Q: Which surface of the target does this binder cover?

A: It lies across several strands and adjoining loops of bL21, a protein of the bacterial large ribosomal subunit. The surface mixes nonpolar side chains with polar and charged ones.

Q: The target sequence is: MYAVFANGGKQYKAQVGDTLFLEKIDQDVDSEVTFDQVLLVSDDNNKITVGNPTVAGATIKAKIEKQGKEKKVVTFKYKAKKHYHTKQGHRQPYTRVSIESINV

The starting design, a 94-residue minibinder, is: GSERRRALRAELAGRLMAAARTLLRLPASPELTERVVTRMGRVFANPNLSLRQILNGARRIARRYGFAEENIDMTLIALRMVYRGFEAEVAAAQ

Predicted complex (target, then binder):
Amino acid sequence: MYAVFANGGKQYKAQVGDTLFLEKIDQDVDSEVTFDQVLLVSDDNNKITVGNPTVAGATIKAKIEKQGKEKKVVTFKYKAKKHYHTKQGHRQPYTRVSIESINV
Amino acid sequence: GSERRRALRAELAGRLMAAARTLLRLPASPELTERVVTRMGRVFANPNLSLRQILNGARRIARRYGFAEENIDMTLIALRMVYRGFEAEVAAAQ
């Protein structure tokens, strides 16, 4: 069984047991989150239900495993006459979740 | 034969259009999404195209209208799922 759901302006494909890296969700580690913007479901017989815009009654439950940030990317630019370091580091926050159930 | 094949392709095209409409909605204006899905419908309805050709055409159209690559990639996954589900449905009915 697969589902596609929307969260934070992005879409994700989920199966039970998957680990997904989502846009930051402001909830504590070990919290359960429920996603109800389910756009498409493929059942165990490959029967497809497409939402209009969502699949009514469908939810995905996930557990927050980590609140993290992507690895920092640091870029240095040299000029022969100047030794300036412009540090433009930004680490995108993310929430790692495990998919616990897909309920249709 | 030929009439049945055209009818099956038309039904498949409708299902592919519905999926594209749903998945290309983010971050869509509804008007832009409908315009893009209508253009994709011409690709979906062509009985001479393989799944690969259908997906390539849909990608090209979505890119031309400025949809984000992430949104396009997820839409193509959904189109593949719908196509394969339809194939299984047709095979089971035989």

How is each mutation judged?

A: All structures and binding outcomes here come from computation, and none from measurement. Each trial makes one mutation in the parent sequence, meaning the best binder so far, and is compared with it.

Q: What happens when the binder's proline 27 changes to tyrosine?

A: The mutation is predicted to improve binding, and it is carried forward. This loop proline has no steady contact, whereas tyrosine packs against target Gln11 and hydrogen bonds to it. Elsewhere, binder Leu26, Met81 and Ala88 gain contacts with target Gln11, Val4 and Asn46, respectively. Binder Thr22 and Met74 lose their packing on target Leu39 and Val4, and binder Leu23 loses its backbone hydrogen bond to Gln11, so the benefit may reflect a wider adjustment.

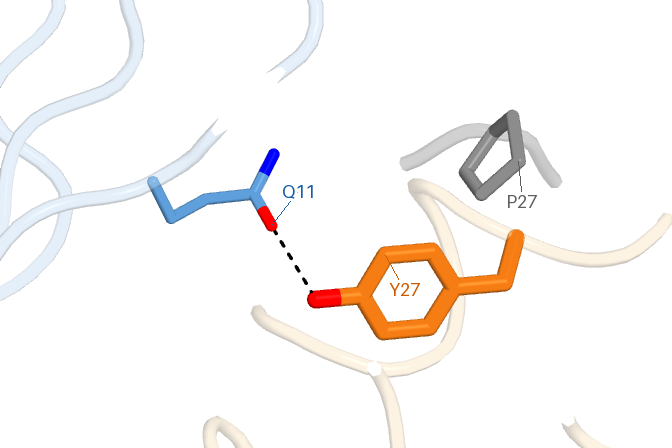
Proline 27 to tyrosine beside target Gln11, with the old side chain gray, the new one orange and target residues blue. Dashes in these pictures mark polar contacts in a single prediction; some don't hold up in repeat predictions, and the text doesn't count them.

Q: What about alanine 88 to glycine, in helix 4?

A: This is predicted to impair binding and is dropped. Alanine rests against target Asn46, while the glycine variant cannot be placed reliably on the target. Losing the methyl group may cost both that contact and some helix stability.

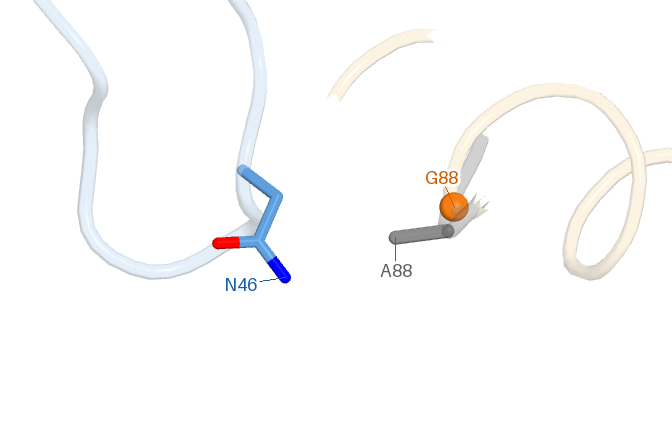
Alanine 88 to glycine, with target Asn46.

Q: How does alanine 18 to valine fare, in helix 1?

A: The variant is predicted to bind far more weakly, so alanine stays. It only grazes target Val50, and no dependable binding arrangement emerges with valine. A side chain that branches next to the backbone may suit this helical site poorly.

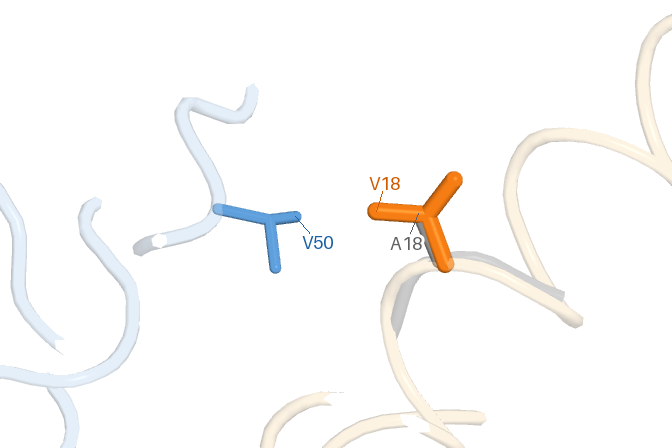
Alanine 18 to valine, with target Val50.

Q: And its neighbour, alanine 19 to tryptophan?

A: That is predicted to destabilize the complex greatly and is discarded. Alanine lightly touches target Leu40 and Val50. The variant's placement is uncertain, but the large indole ring probably needs more room than the site offers.

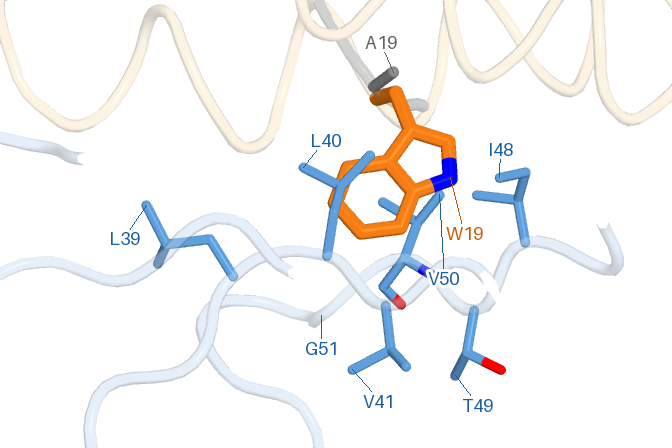
Alanine 19 to tryptophan, overlaid on the earlier design's pose, with target residues including Leu40 and Val50.

Q: What does methionine 81 to valine do in helix 4?

A: It is predicted to be strongly deleterious, and methionine remains. Its long, flexible side chain lies against target Tyr2, Val4 and Leu40. The valine variant has no trustworthy pose, plausibly because valine is too short to span that patch.

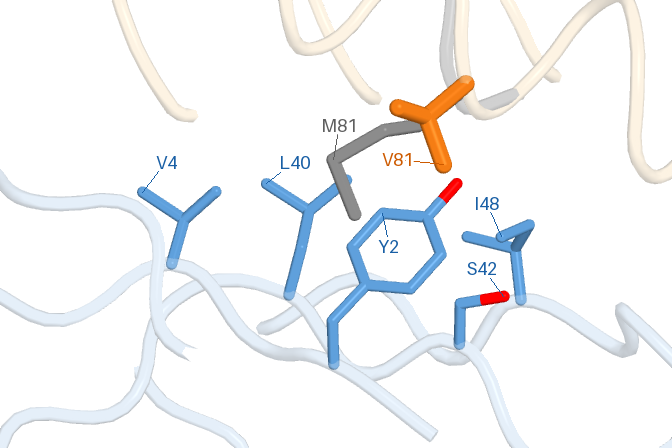
Methionine 81 to valine, overlaid on the earlier design's pose, with target residues including Tyr2, Val4 and Leu40.

Q: What comes of valine 82 to phenylalanine?

A: Binding is predicted to be much weaker, so the parent sequence stands. Valine brushes target Leu40 and Ile48, and the contacts with phenylalanine are unresolved. Nonpolar surroundings do not necessarily have space for an aromatic ring.

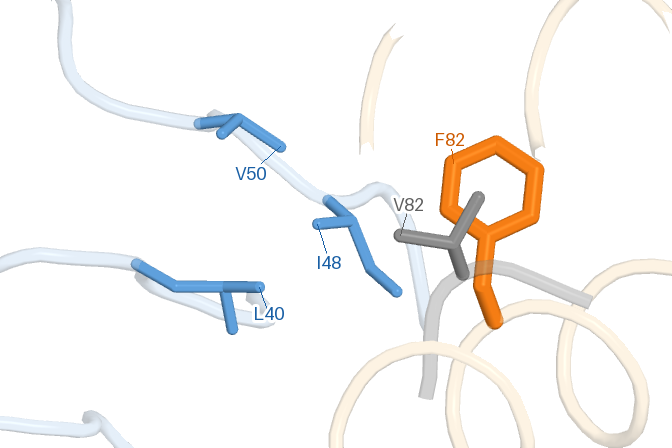
Valine 82 to phenylalanine, with target Leu40, Ile48 and Val50.

Q: One helical turn earlier, what about alanine 78 to tryptophan?

A: This is predicted to impair binding severely and is not kept. Alanine just reaches target Leu40, and the variant finds no convincing fit. Tryptophan may hold helix 4 away from the target's strands.

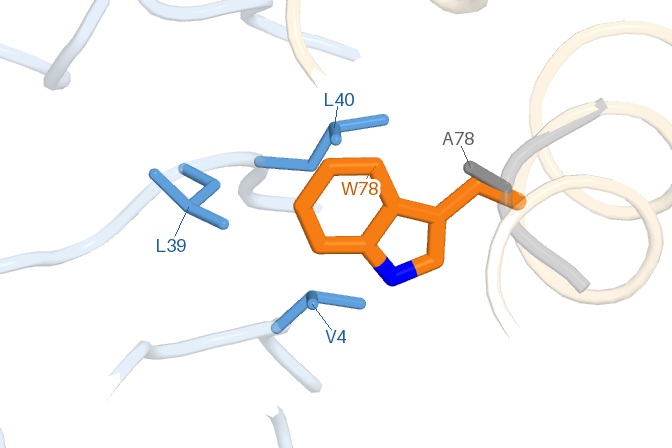
Alanine 78 to tryptophan, overlaid on the earlier design's pose, with target Val4, Leu39 and Leu40.

Q: How does alanine 18 to aspartate compare with the parent sequence?

A: It is predicted to bind more weakly and is set aside. Alanine's faint contact with target Val50 gives way to an uncertain pose. A charge beside nonpolar surface may be costly, and aspartate, like valine, favors helices less than alanine does.

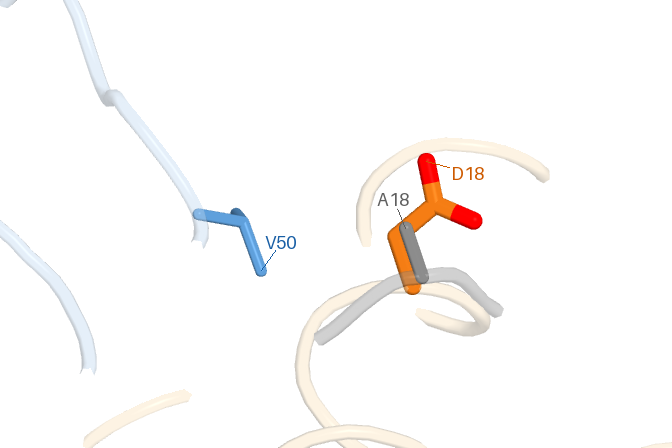
Alanine 18 to aspartate, with target Val50.

Q: What is the effect of leucine 23 to methionine, in helix 1?

A: The variant is predicted to bind far more tightly and becomes the parent sequence. Leucine only skims target Gln11 and Leu39. Methionine settles against target Val4, Gln11, Leu39 and Leu40, and its backbone hydrogen bonds to Gln11. Binder Thr22 also regains its packing on Leu39. An unbranched, flexible chain seems to reach surface that the forked leucine cannot.

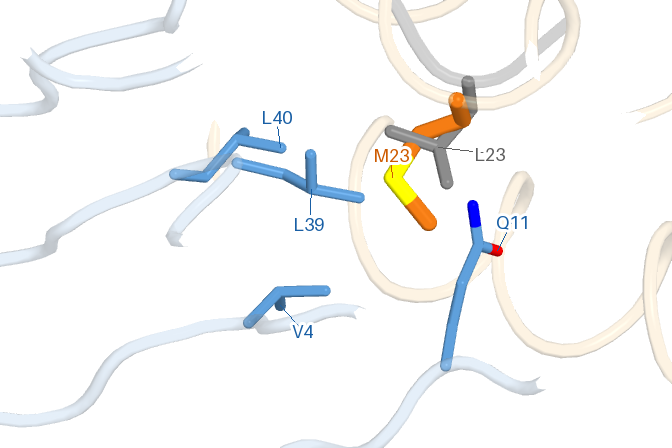
Leucine 23 to methionine, with target Val4, Gln11, Leu39 and Leu40.

Q: And glycine 85 to alanine, in helix 4?

A: It is predicted to destabilize the complex, so glycine stays. Glycine sits at the edge of target Asn46 and Ile48, and alanine packs against Ile48. However, binder Ala78 loses its packing on target Leu40, and binder Met81 trades target Val4 for Leu40. The local gain may come at the expense of how the whole helix sits.

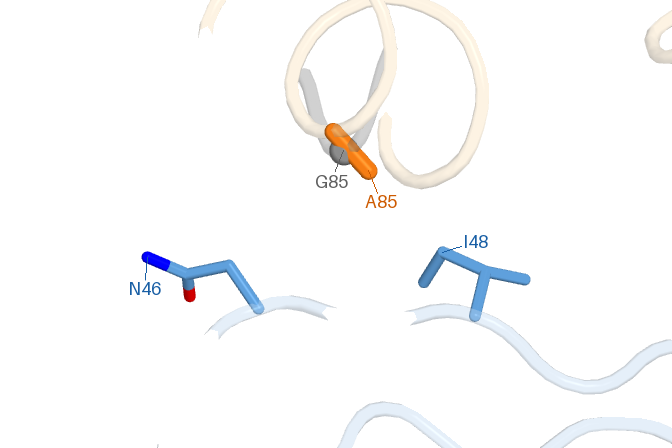
Glycine 85 to alanine, with target Asn46 and Ile48.

Q: What does the trial of threonine 22 to leucine show?

A: The mutation is predicted to be highly deleterious and is rejected. From helix 1, threonine contacts target Leu39 and Val50 and hydrogen bonds to the backbone of target Gly51. Leucine is bulkier and has no hydroxyl for that bond, which may be why the variant cannot be positioned with confidence.

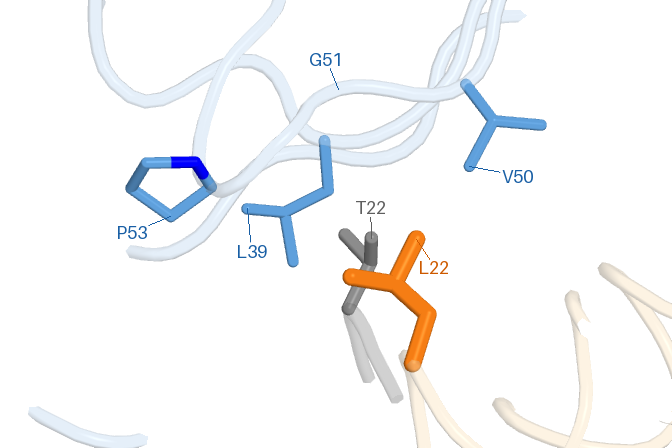
Threonine 22 to leucine, with target Leu39, Val50, Gly51 and Pro53.

Q: What about alanine 19 to arginine?

A: This variant is predicted to bind much more weakly, and alanine is retained. Alanine makes slight contact with target Leu40 and Val50, while arginine yields no reliable complex. Together with the tryptophan trial, this suggests a site with little room, where a charge may be a further burden.

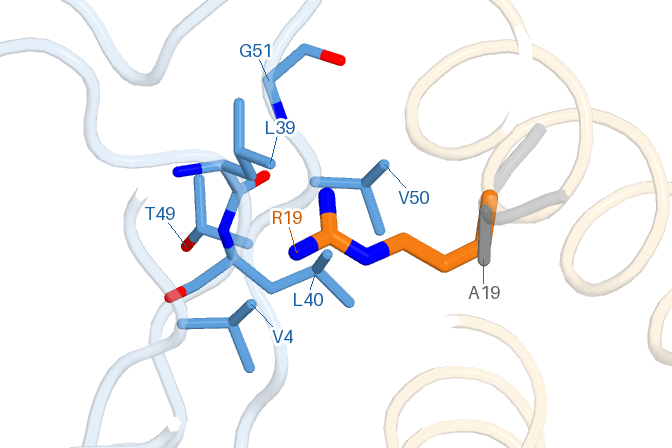
Alanine 19 to arginine, overlaid on the earlier design's pose, with target residues including Leu40 and Val50.

Q: How does leucine 26 to histidine turn out, in the loop?

A: It is predicted to be neutral, leaving the parent sequence unchanged. Leucine leans on target Gln11, and histidine on target Leu39 instead. The exchange appears to be roughly even.

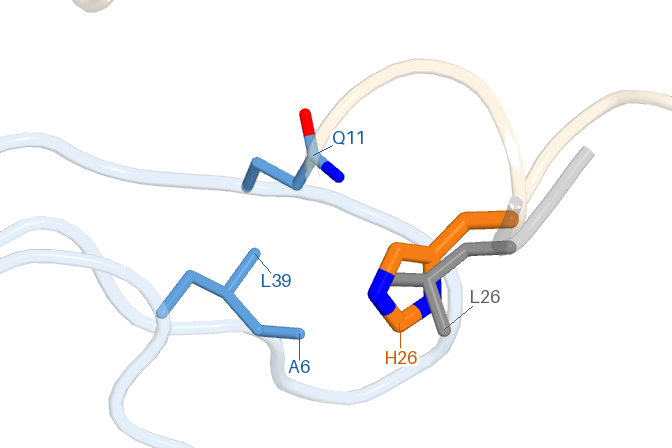
Leucine 26 to histidine, with target Ala6, Gln11 and Leu39.

Q: And methionine 74 to arginine, in helix 4?

A: That is predicted to destabilize the complex severely and is dropped. Methionine lies along target Gln11 and Tyr12, whereas the variant's contacts are uncertain. Arginine would bring a positive charge near target Lys10 and Lys13, so repulsion is a plausible cause.

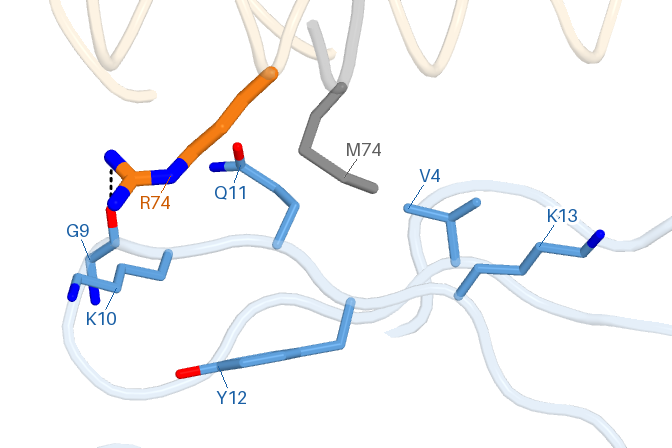
Methionine 74 to arginine, with target residues including Lys10, Gln11, Tyr12 and Lys13.

Q: What follows from tyrosine 27 to phenylalanine?

A: It is predicted to impair binding greatly, so tyrosine stays. In this parent sequence, tyrosine packs against target Gln11, and the variant has no well-defined pose. Only the hydroxyl is removed, which suggests that it matters, but it makes no steady hydrogen bond to the target here, so the contacts do not explain the loss.

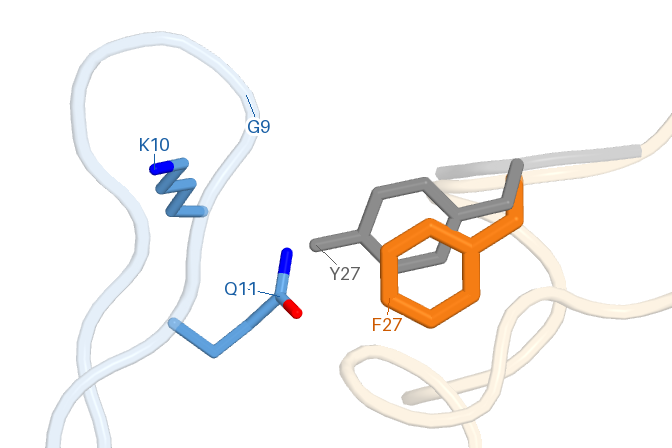
Tyrosine 27 to phenylalanine, with target Gly9, Lys10 and Gln11.

Q: What does alanine 88 to leucine do?

A: The mutation is predicted to be neutral and is not adopted. Alanine now only grazes target Asn46, and leucine packs against it. Extra nonpolar contact with a polar side chain may be worth little, though both residues support a helix better than glycine.

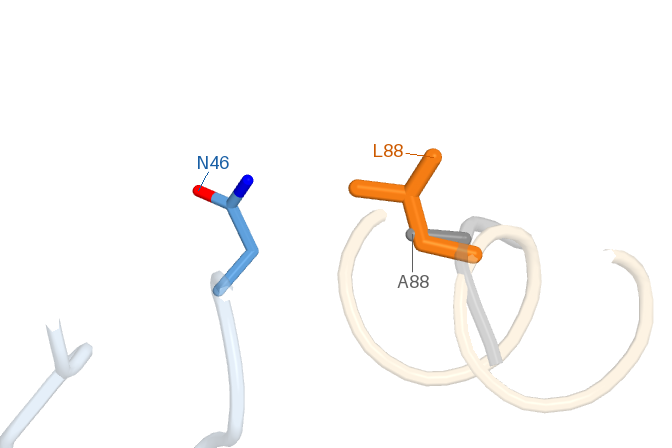
Alanine 88 to leucine, with target Asn46.

Q: How about arginine 25 to glycine, in helix 1?

A: The variant is predicted to bind far more weakly and is discarded. Arginine hydrogen bonds to target Asn52 and rests on target Pro53, while glycine keeps no lasting contact. The binder probably loses a hold on this target loop, and its helix may loosen too.

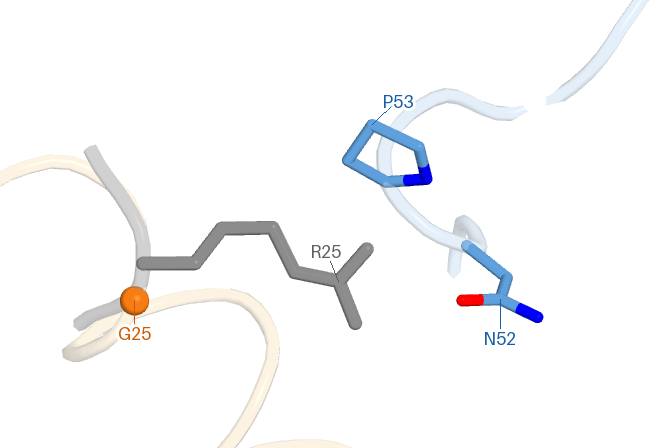
Arginine 25 to glycine, with target Asn52 and Pro53.

Q: What happens with valine 82 to isoleucine?

A: It is predicted to be strongly deleterious, so valine remains. Valine lightly touches target Leu40, Ile48 and Val50, and the variant cannot be placed reliably. Crowding would fit the phenylalanine trial as well, but such light contacts hardly explain so large an effect from one added carbon.

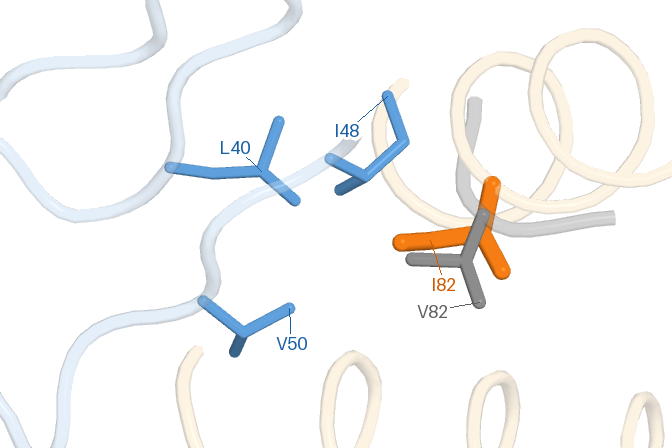
Valine 82 to isoleucine, with target Leu40, Ile48 and Val50.

Q: And isoleucine 77 to valine, in the same helix?

A: This is predicted to stabilize the complex and is carried forward. Isoleucine scarcely meets target Lys13, whereas valine packs against it. The smaller side chain may fit more comfortably along the lysine's hydrocarbon stem.

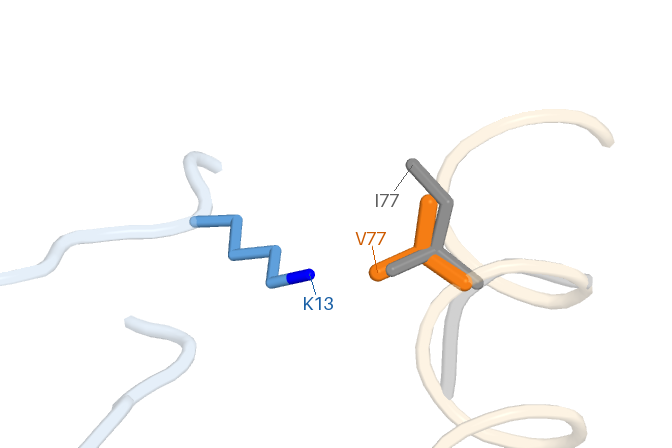
Isoleucine 77 to valine, with target Lys13.

Q: Which design is best overall?

A: It combines proline 27 to tyrosine, leucine 23 to methionine and isoleucine 77 to valine. It is predicted to bind far more tightly than the starting design, and its interface is modelled with confidence.

Its sequence is: GSERRRALRAELAGRLMAAARTMLRLYASPELTERVVTRMGRVFANPNLSLRQILNGARRIARRYGFAEENIDMTLVALRMVYRGFEAEVAAAQ

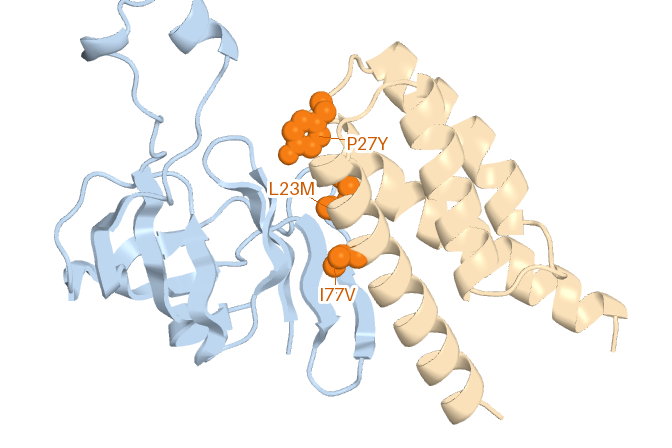
The whole final complex, with the target pale blue, the binder pale orange and the side chains that differ from the start as orange spheres.

Q: What does this target want from a binder?

A: The predictions favor flexible nonpolar side chains across its strands. Binder Met23 covers target Val4, Gln11, Leu39 and Leu40, binder Met81 covers target Tyr2 and Val4, and binder Met74 lies along target Gln11 and Tyr12. The compact binder Val77 and Ala78 meet target Lys13 and Leu40, respectively.

Around that patch, they favor side chains that both pack and hydrogen bond to the target's loops. In the final model, binder Thr22 bonds to the backbone of target Gly51, binder Arg25 to target Asn52, and binder Tyr27 to the backbone of target Gly9 while resting on Gln11. The binder tolerates histidine at 26 and leucine at 88, without predicted gain.

The predictions disfavor enlarging binder Ala18, Ala19, Ala78, Val82 or Gly85, so a light contact need not mean spare room. They also argue against arginine at 74, valine at 81, glycine at 25 or 88, and replacing the hydroxyl-bearing residues at 22 and 27 with nonpolar ones.